# Design review: a minibinder for a Bifidobacterium FHA domain-containing protein

The target is an FHA domain-containing protein from Bifidobacterium, and the sequence here may be a single domain of it. Its binding site spans a helical face and the neighbouring strands and loops, mixing hydrophobic side chains with polar ones and several arginines.

Target sequence: MDEMTFTVAGIPATKGSYRIVGGRKHGRLVADNERELPWRSAVANTIRRQWWQEHPNERLPRRKDACEIDAVWSLLRPRTIRRTHPAVKPDLDKLARALFDAVTDSGLIFDDGRIVHVTLTKTYCTSMREQGVRFTIHWLDDEPHRREEP

Starting binder, 69 residues: MSKKELDERMAKAAEEAIKELREIARLAEAIRDNTDDEDPEGQMAFAVLVLADHAEFYAEAMKKLLSEQ

This is the structural model for those sequences.
């Protein structure tokens, strides 16, 4: 198995986000963990669910092979907004950080150090159900490891 | 307690969790159906539906593994 594709429904959120509580003048910054943790769980659980459906009695592989990830986030465009591209928060690099953490948390890969190439895209969608991320992970074989097949 | 008795109690607990998760989903659907997609209430309801769906899947899987078919 050299490739898997996942479609994760949910509201993409990022690590390190802050919000003000208690009003602007007397507000304080709090980490937006309430949004980031549910999103990371949605990603990890989608990966685990799909793995168990396809490999019903096998543990997640914790792959140590080098891999590449191609990911497209879909963010809901409010009806009053006309811009074509989501040149707004959340930041694409922070979305990627949350995705990579969730992929590792799921048990699919051994750690983030396995990721050697990424293609990342942030887009709009017009329906709530389209929100989320679709990503493909592709594992790379080193030539010496591949040619020992009997 | 025997392993069989433990498994039966765990399967019953999973069944009750499924019932609760379906009620949570029903309420979130009602909120969603009465809000626009971009409204904060609609977005929150959608997030709840996603979480409830994943939790229900795990509870159903647990019940199936613990129950004889």
């Amino acid at each position: 198995m050299d490739e898997m594709t996942f479609t994760v429904a949910g509201i993409p959120a990022t690590k390190g986000s802050y919000r003000i509580v208690g009003g602007r003048k007397h507000g304080r910054l709090v980490a937006d963990n309430e949004r980031e943790l549910p999103w990371r769980s949605a990603v990890a659980n989608t990966i685990r669910r799909q793995w168990w459906q396809e490999h019903p009695n096998e543990r997640l592989p914790r792959r140590k092979d080098a891999c590449e990830i191609d990911a497209v986030w879909s963010l809901l465009r409010p009806r009053t907004i006309r811009r074509t591209h989501p040149a707004v928060k959340p930041d694409l690099d922070k979305l990627a950080r949350a995705l990579f953490d969730a992929v590792t948390d799921s048990g699919l890969i051994f750690d983030d150090g396995r990721i050697v190439h990424v293609t990342l895209t942030k887009t709009y969608c017009t329906s709530m159900r389209e929100q989320g991320v679709r990503f493909t992970i592709h594992w790379l074989d080193d030539e010496p490891h591949r040619r020992e097949e009997p | 307690m025997s392993k069989k008795e433990l498994d039966e109690r765990m399967a019953k607990a999973a069944e009750e969790a499924i019932k609760e998760l379906r009620e949570i989903a029903r309420l979130a659907e009602a909120i969603r159906d009465n809000t626009d997609d971009e409204d904060p209430e609609g977005q929150m309801a959608f997030a709840v539906l996603v979480l409830a769906d994943h939790a229900e899947f795990y509870a159903e899987a647990m019940k199936k593994l613990l129950s004889e078919q």

In the starting design, the binder's second helix runs from target Ile11 and Met128 to the helical face bearing target Asn45, Arg49 and Trp52. Its first helix also reaches target Met128, and the connecting loop lies beside target Arg79. All structures and outcomes here are computed predictions, and real binding may differ.

Each design applies its substitutions to the running best, which is initially the starting binder.

## The start of the second helix

With Gly42Arg included, the binder is predicted to underperform the running best. Binder Gly42 only grazes target Met128, and the variant has no reliable bound pose. A long, charged side chain may be hard to fit where there was only a hydrogen.

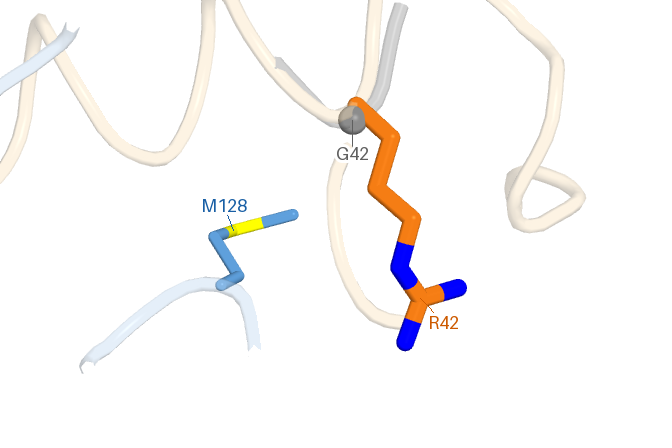
Gly42Arg overlaid on the earlier pose, with the old residue in gray, the new side chain in orange and target Met128 in blue. In every panel, a dashed line is a polar contact in that particular model; the description keeps to bonds found in a majority of the models.

In a word, the prediction for Gln43His is worse. Binder Gln43 rests against target Ile11 and hydrogen-bonds to target Gln131, whereas the histidine variant cannot be placed with confidence. The shorter, stiffer histidine probably fails to match the reach of the glutamine amide.

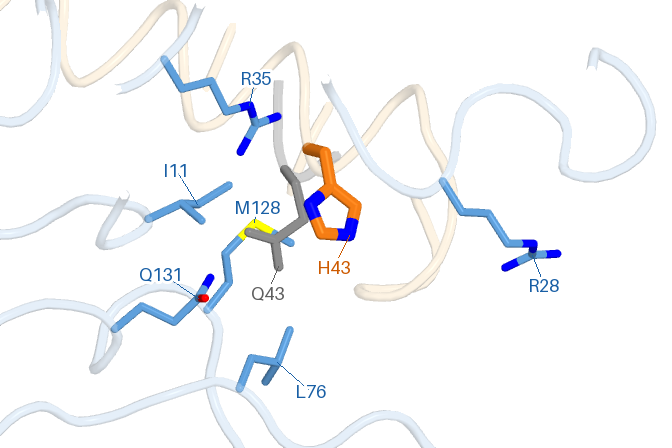
Gln43His with target residues including Ile11, Met128 and Gln131.

## The connecting loop and the helical face

The variant with Asp36Lys and Tyr58Asp has a looser predicted grip on the target than before. Binder Asp36 forms a salt bridge from the loop to target Arg79, while binder Tyr58, on the second helix, hydrogen-bonds to target Asn45 and leans on target Trp52. The new pose is uncertain, and either the charge reversal or the lost ring could be responsible.

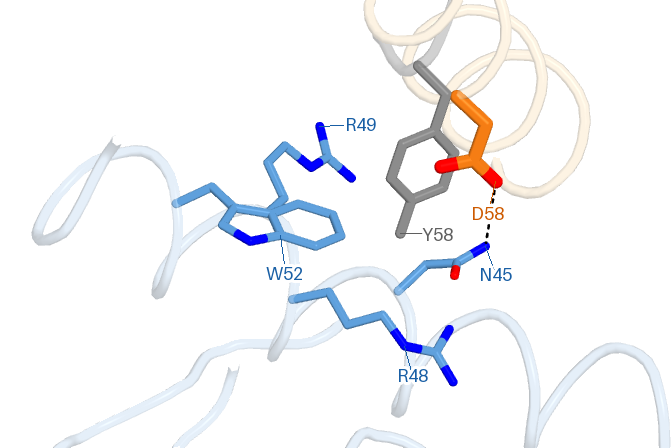
Tyr58Asp beside target Asn45, Arg48, Arg49 and Trp52.

Leu51Val with His54Gln is expected to lower affinity for the target. Midway along the second helix, binder Leu51 meets target Pro38, and binder His54 sits against target Asn45 and Thr46, hydrogen-bonding to the threonine. Shortening one side chain and removing the other's ring may loosen this fit, though there is no dependable pose to confirm it.

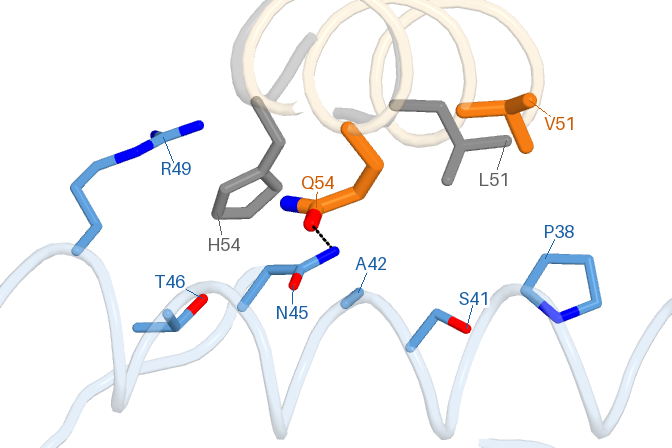
Leu51Val and His54Gln near target Pro38, Asn45 and Thr46.

When it carries both Gln43Phe and Tyr58Phe, the binder is predicted to fall short of the running best. Each substitution removes a polar group, the amide bonded to target Gln131 in one case and the hydroxyl near target Asn45 in the other. The placement is unresolved, and this pair alone cannot tell us which loss matters.

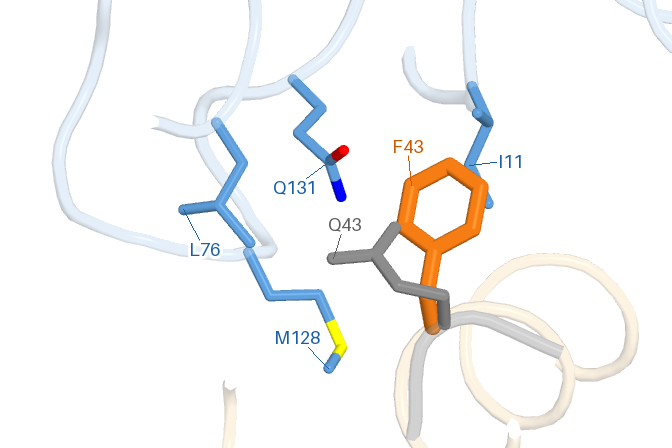
Gln43Phe overlaid on the earlier pose, among target Ile11, Leu76, Met128 and Gln131.

Summed up in a word, the forecast for Asp37Trp with Gln43Val is worse. Binder Asp37 lies against target Met128 and hydrogen-bonds to its backbone. Tryptophan is unlikely to reproduce that bond, and a valine side chain cannot bond to target Gln131. No trustworthy pose emerges, perhaps because these polar anchors are gone.

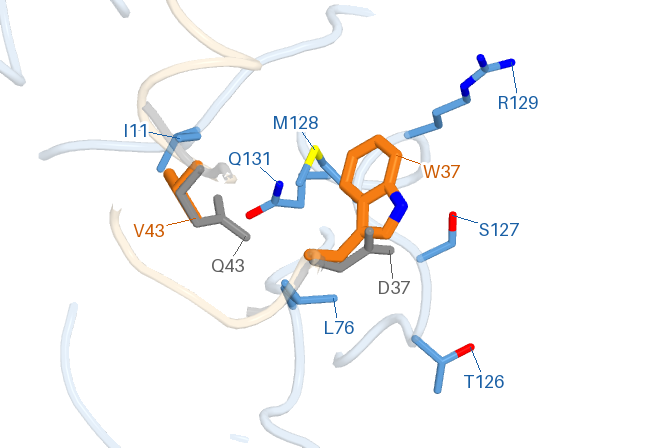
Asp37Trp and Gln43Val superposed on the earlier pose, near target Ile11, Met128 and Gln131.

The Asp37Trp and Val50Trp variant's modelled hold on the target is weaker than before. Besides replacing the same loop aspartate, it puts a large indole where binder Val50 meets target Ala9. Crowding at either spot is plausible, but the bound arrangement is too uncertain to say.

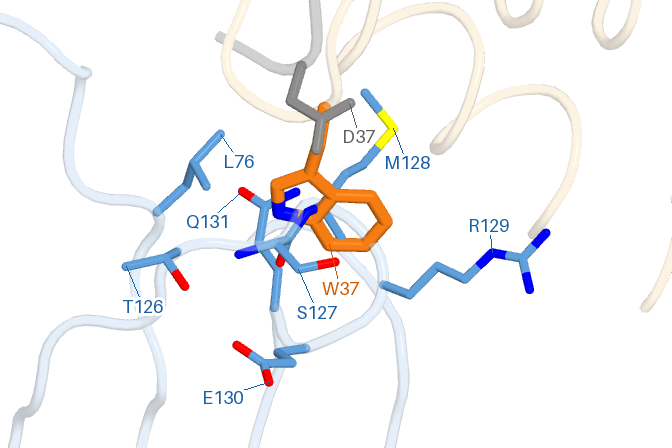
Asp37Trp overlaid on the earlier pose, beside target Leu76 and Thr126 through Gln131.

Asp53Tyr together with His54Leu is expected to reduce affinity. Binder Asp53 pairs with target Arg49 and binder His54 bonds to target Thr46. Tyrosine lacks the charge and leucine the polarity, which may be why this design has no well-defined pose. The starting binder remains the running best.

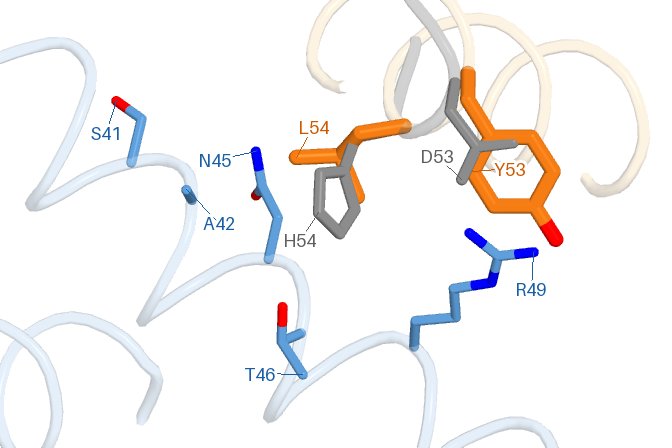
Asp53Tyr and His54Leu superposed on the earlier pose, facing target Asn45, Thr46 and Arg49.

With Asp36Glu and Tyr58Phe both included, the binder is predicted to outbind the running best by a wide margin. Binder Glu36 gives up the salt bridge and only brushes target Arg79 and Met128. Binder Phe58 trades the tyrosine's hydrogen bond and its contact with target Trp52 for packing against target Asn45, Arg48 and Arg49.

Arginine's hydrocarbon stem and flat charged head both make good surfaces for an aromatic ring. That could explain the gain, although neither substitution is tested alone. The result also casts suspicion on Gln43Phe in the earlier pairing with Tyr58Phe. Asp36Glu and Tyr58Phe are carried forward.

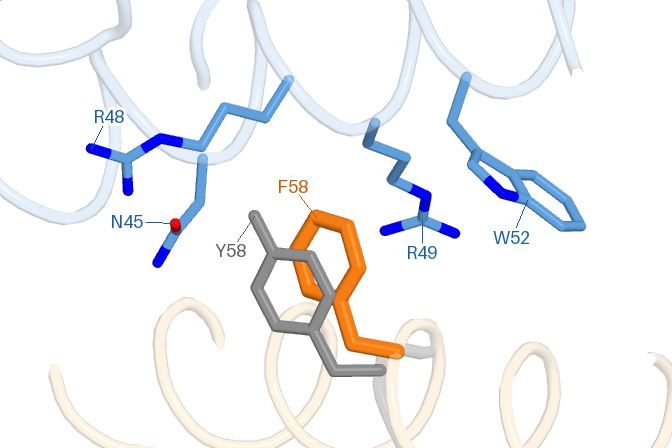
Tyr58Phe among target Asn45, Arg48, Arg49 and Trp52.

The short verdict on Phe58Gln is that predicted binding is far worse. Glutamine hydrogen-bonds to target Asn45 but loses the ring's packing. Nearby, binder Phe57 parts from target Gln53 and binder Ala61 from target Trp52. This single change suggests that the ring seats the whole end of the helix in a way a hydrogen bond cannot.

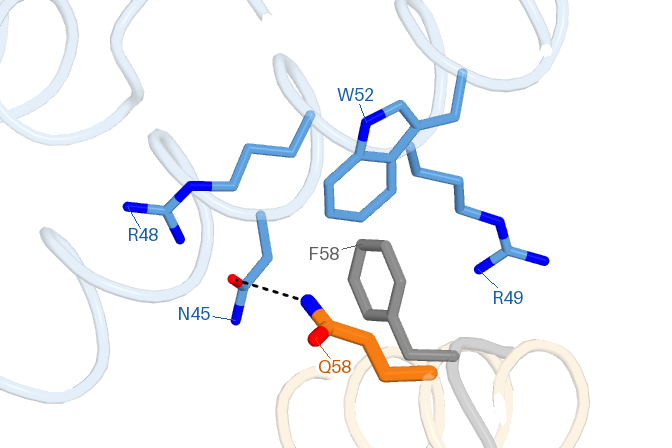
Phe58Gln with target Asn45, Arg48, Arg49 and Trp52.

With Val50Glu and Phe57Val, the computed grip is much looser than before. The first puts a charge where valine meets the nonpolar target Ala9. The second removes a ring that spans target Arg49, Trp52 and Gln53. Burying a carboxylate and shedding aromatic surface could each be costly, and no reliable pose is available to separate them.

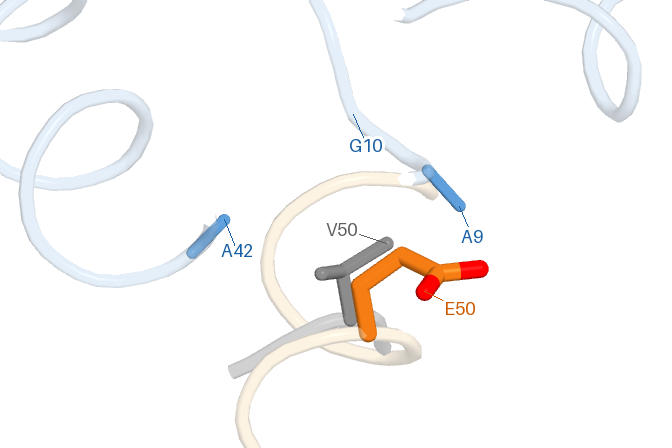
Val50Glu overlaid on the earlier pose, near target Ala9, Gly10 and Ala42.

## Around target Ile11, Met128 and Arg79

Arg9Lys with Ala47Ile in the binder is expected to lower affinity sharply. Binder Arg9, on the first helix, has no consistent contact with the target, and binder Ala47, on the second, only skims target Ile11. The variant cannot be placed reliably, and these sparse contacts do not explain the loss.

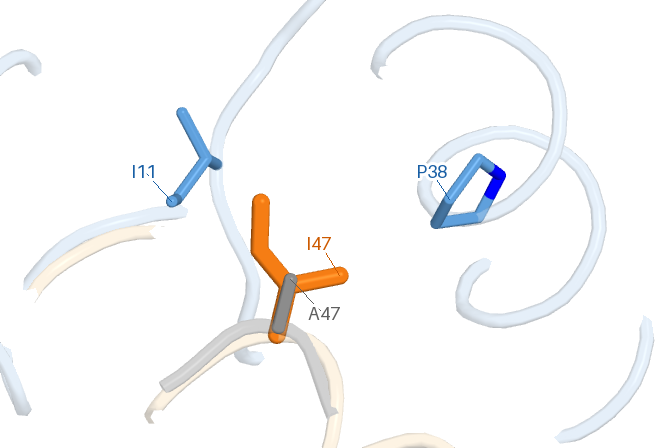
Ala47Ile superposed on the earlier pose, with target Ile11 and Pro38.

With Arg32Met in place, the binder is predicted to outbind the running best. Binder Arg32 reaches from the first helix to target Met128, while methionine lies against both target Met128 and Arg129. Binder Asp37 also gains contact with target Leu76 and Ser127, and binder Phe46 with target Ala9. A flexible, neutral side chain probably keeps the packing while avoiding repulsion from target Arg129. The substitution is kept.

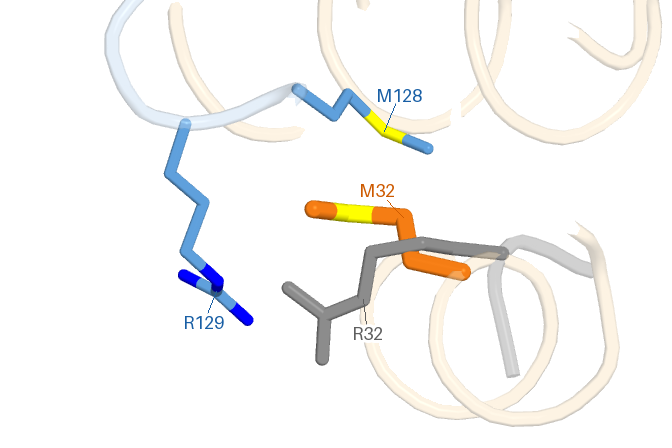
Arg32Met beside target Met128 and Arg129.

Put briefly, the prediction for Gly42Trp is much worse. The glycine's light touch on target Met128 gives way to a complex with no dependable geometry. Since arginine and tryptophan both hurt here despite their different chemistry, lack of room is the likeliest cause.

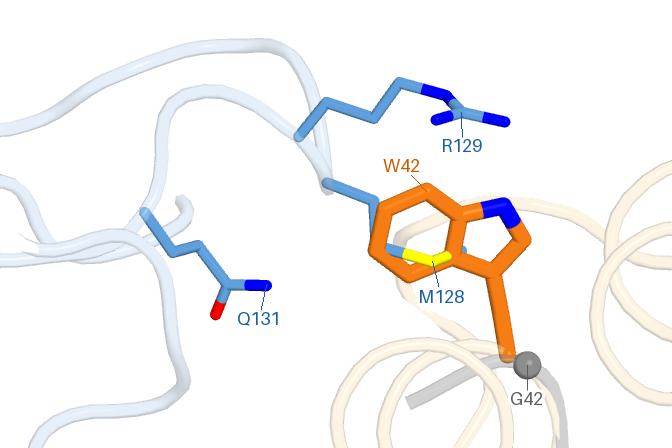
Gly42Trp overlaid on the earlier pose, near target Met128, Arg129 and Gln131.

The variant bearing Asp37Asn and Asp53Ala has a far looser predicted grip. Binder Asn37 hydrogen-bonds to the backbone of target Thr126 instead of Met128 and loses the packing against target Leu76, Ser127 and Met128. Binder Ala53 cannot keep the salt bridge to target Arg49. Either carboxylate, or both, may matter on this arginine-rich surface.

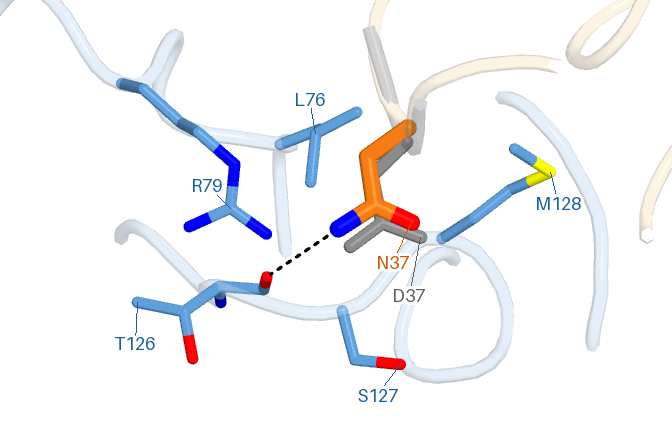
Asp37Asn with target Leu76, Arg79, Thr126, Ser127 and Met128.

Glu38Asp with His54Asp is expected to cut affinity substantially. In the loop, binder Asp38 keeps the salt bridge to target Arg79 and adds a hydrogen bond to its backbone, and binder Asp39 now pairs with that arginine too. On the helix, binder Asp54 leaves target Thr46 and pairs with target Arg49, while binder Asp53 loses its own bridge there. The neighbouring acids may be competing for one partner, at a cost the added loop contacts do not repay.

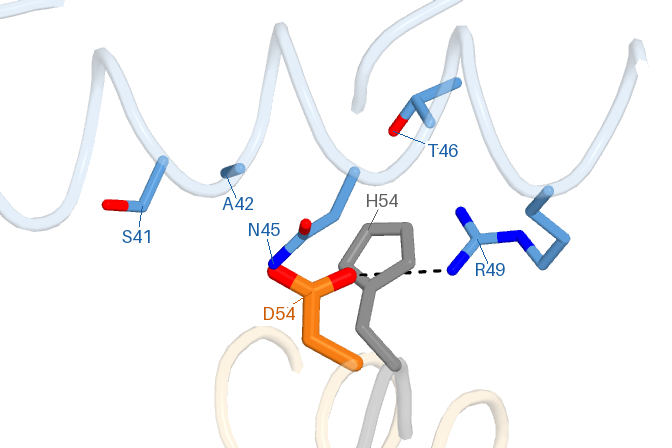
His54Asp facing target residues including Asn45, Thr46 and Arg49.

## Along the second helix

When Ala47Ile and Leu51Gln are included together, the binder is predicted to outbind the running best. Where alanine hardly reaches target Ile11, isoleucine fits against target Ile11, Arg35 and Pro38. Binder Gln51 retains only a glancing contact with that proline, so the hydrophobic packing appears to shift one helical turn.

Ala47Ile fares very differently alongside Arg9Lys. The lysine may be harmful, or isoleucine may need the change at binder position 51, and no design isolates the cause. Ala47Ile and Leu51Gln go forward together.

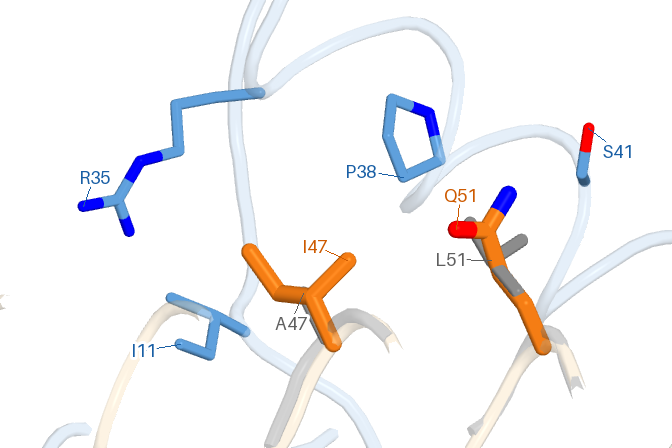
Ala47Ile and Leu51Gln with target Ile11, Arg35, Pro38 and Ser41.

In short, the modelled result for Phe46Leu with Phe58Leu is far worse. Binder Phe46 covers target Ala9, Gly10, Ile11, Met128 and Arg129, of which leucine keeps only Ile11 and Met128. Binder Leu58 makes no lasting contact at all. New interactions elsewhere, including a salt bridge from binder Asp33 to target Arg129, do not compensate. At one or both positions, hydrophobicity seems insufficient without a broad ring.

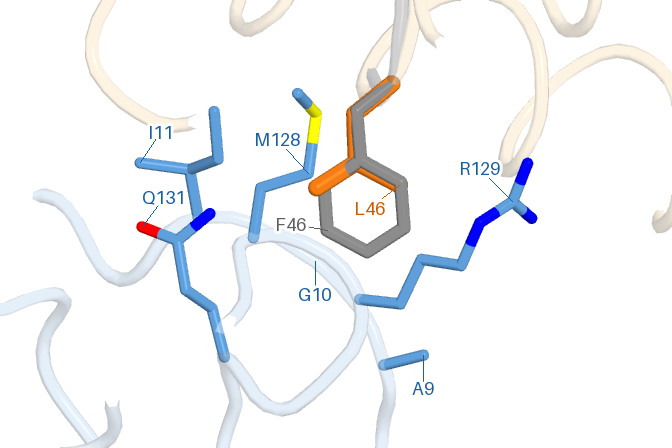
Phe46Leu among target Ala9, Gly10, Ile11, Met128, Arg129 and Gln131.

With Ala25Lys and His54Asn, the predicted grip is about the same as before. Binder position 25, on the first helix, has no stable target contact with either side chain. Binder Asn54 stays against target Asn45 and hydrogen-bonds to target Arg49 in place of Thr46, while a salt bridge from binder Glu29 to target Arg129 disappears. The gains and losses may roughly cancel, and neither substitution is kept.

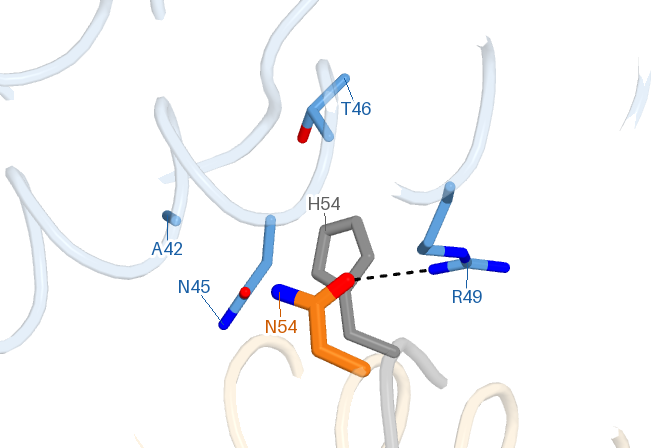
His54Asn beside target Ala42, Asn45, Thr46 and Arg49.

## The whole interface

The best design overall carries Arg32Met, Asp36Glu, Ala47Ile, Leu51Gln and Tyr58Phe. It is predicted to bind far better than the starting binder, and its interface is modelled with confidence.

Final binder: MSKKELDERMAKAAEEAIKELREIARLAEAIMDNTEDEDPEGQMAFIVLVQADHAEFFAEAMKKLLSEQ

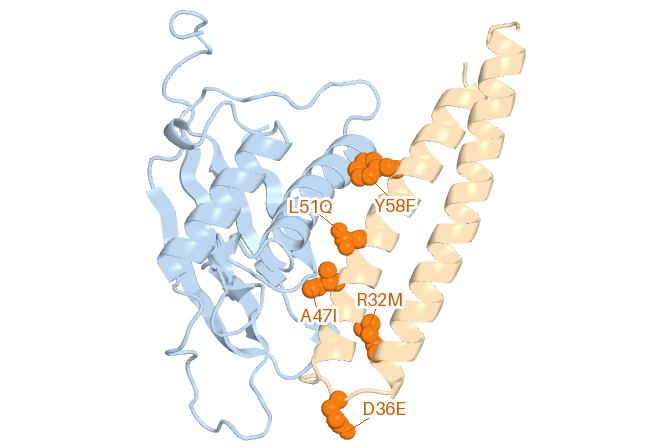
The final complex, with the target in pale blue, the binder in pale orange and the side chains that differ from the start as orange spheres.

The predictions favor a second helix with aromatic rings at both ends of its contact surface. Binder Phe46 covers the patch around target Ile11 and Met128, while binder Phe57 and Phe58 lie along target Asn45 to Gln53, with binder Ala61 and Leu65 against target Trp52. Between them, the favored arrangement uses branched hydrophobic side chains: binder Val50 against target Ala9, and binder Ile47, accompanied by Gln51, against target Pro38. On the first helix, neutral Met32 is preferred to arginine beside target Arg129.

The favored polar contacts run from binder Asp37 to the target Met128 backbone and from binder Gln43 to target Gln131. Binder Glu29, Glu38 and Asp53 pair with target Arg129, Arg79 and Arg49 respectively, though none of these bridges is tested alone. Binder position 54 suits histidine and appears to tolerate asparagine, while designs with glutamine, leucine or aspartate there rank lower, each alongside another substitution.

The clearest things to avoid in the binder, on these predictions, are bulk at Gly42, histidine at position 43 and trading the Phe58 ring for a polar amide. Paired substitutions also argue, less directly, against shrinking Phe46 or Phe57, putting charge or bulk at Val50, and removing the acids at positions 37 and 53.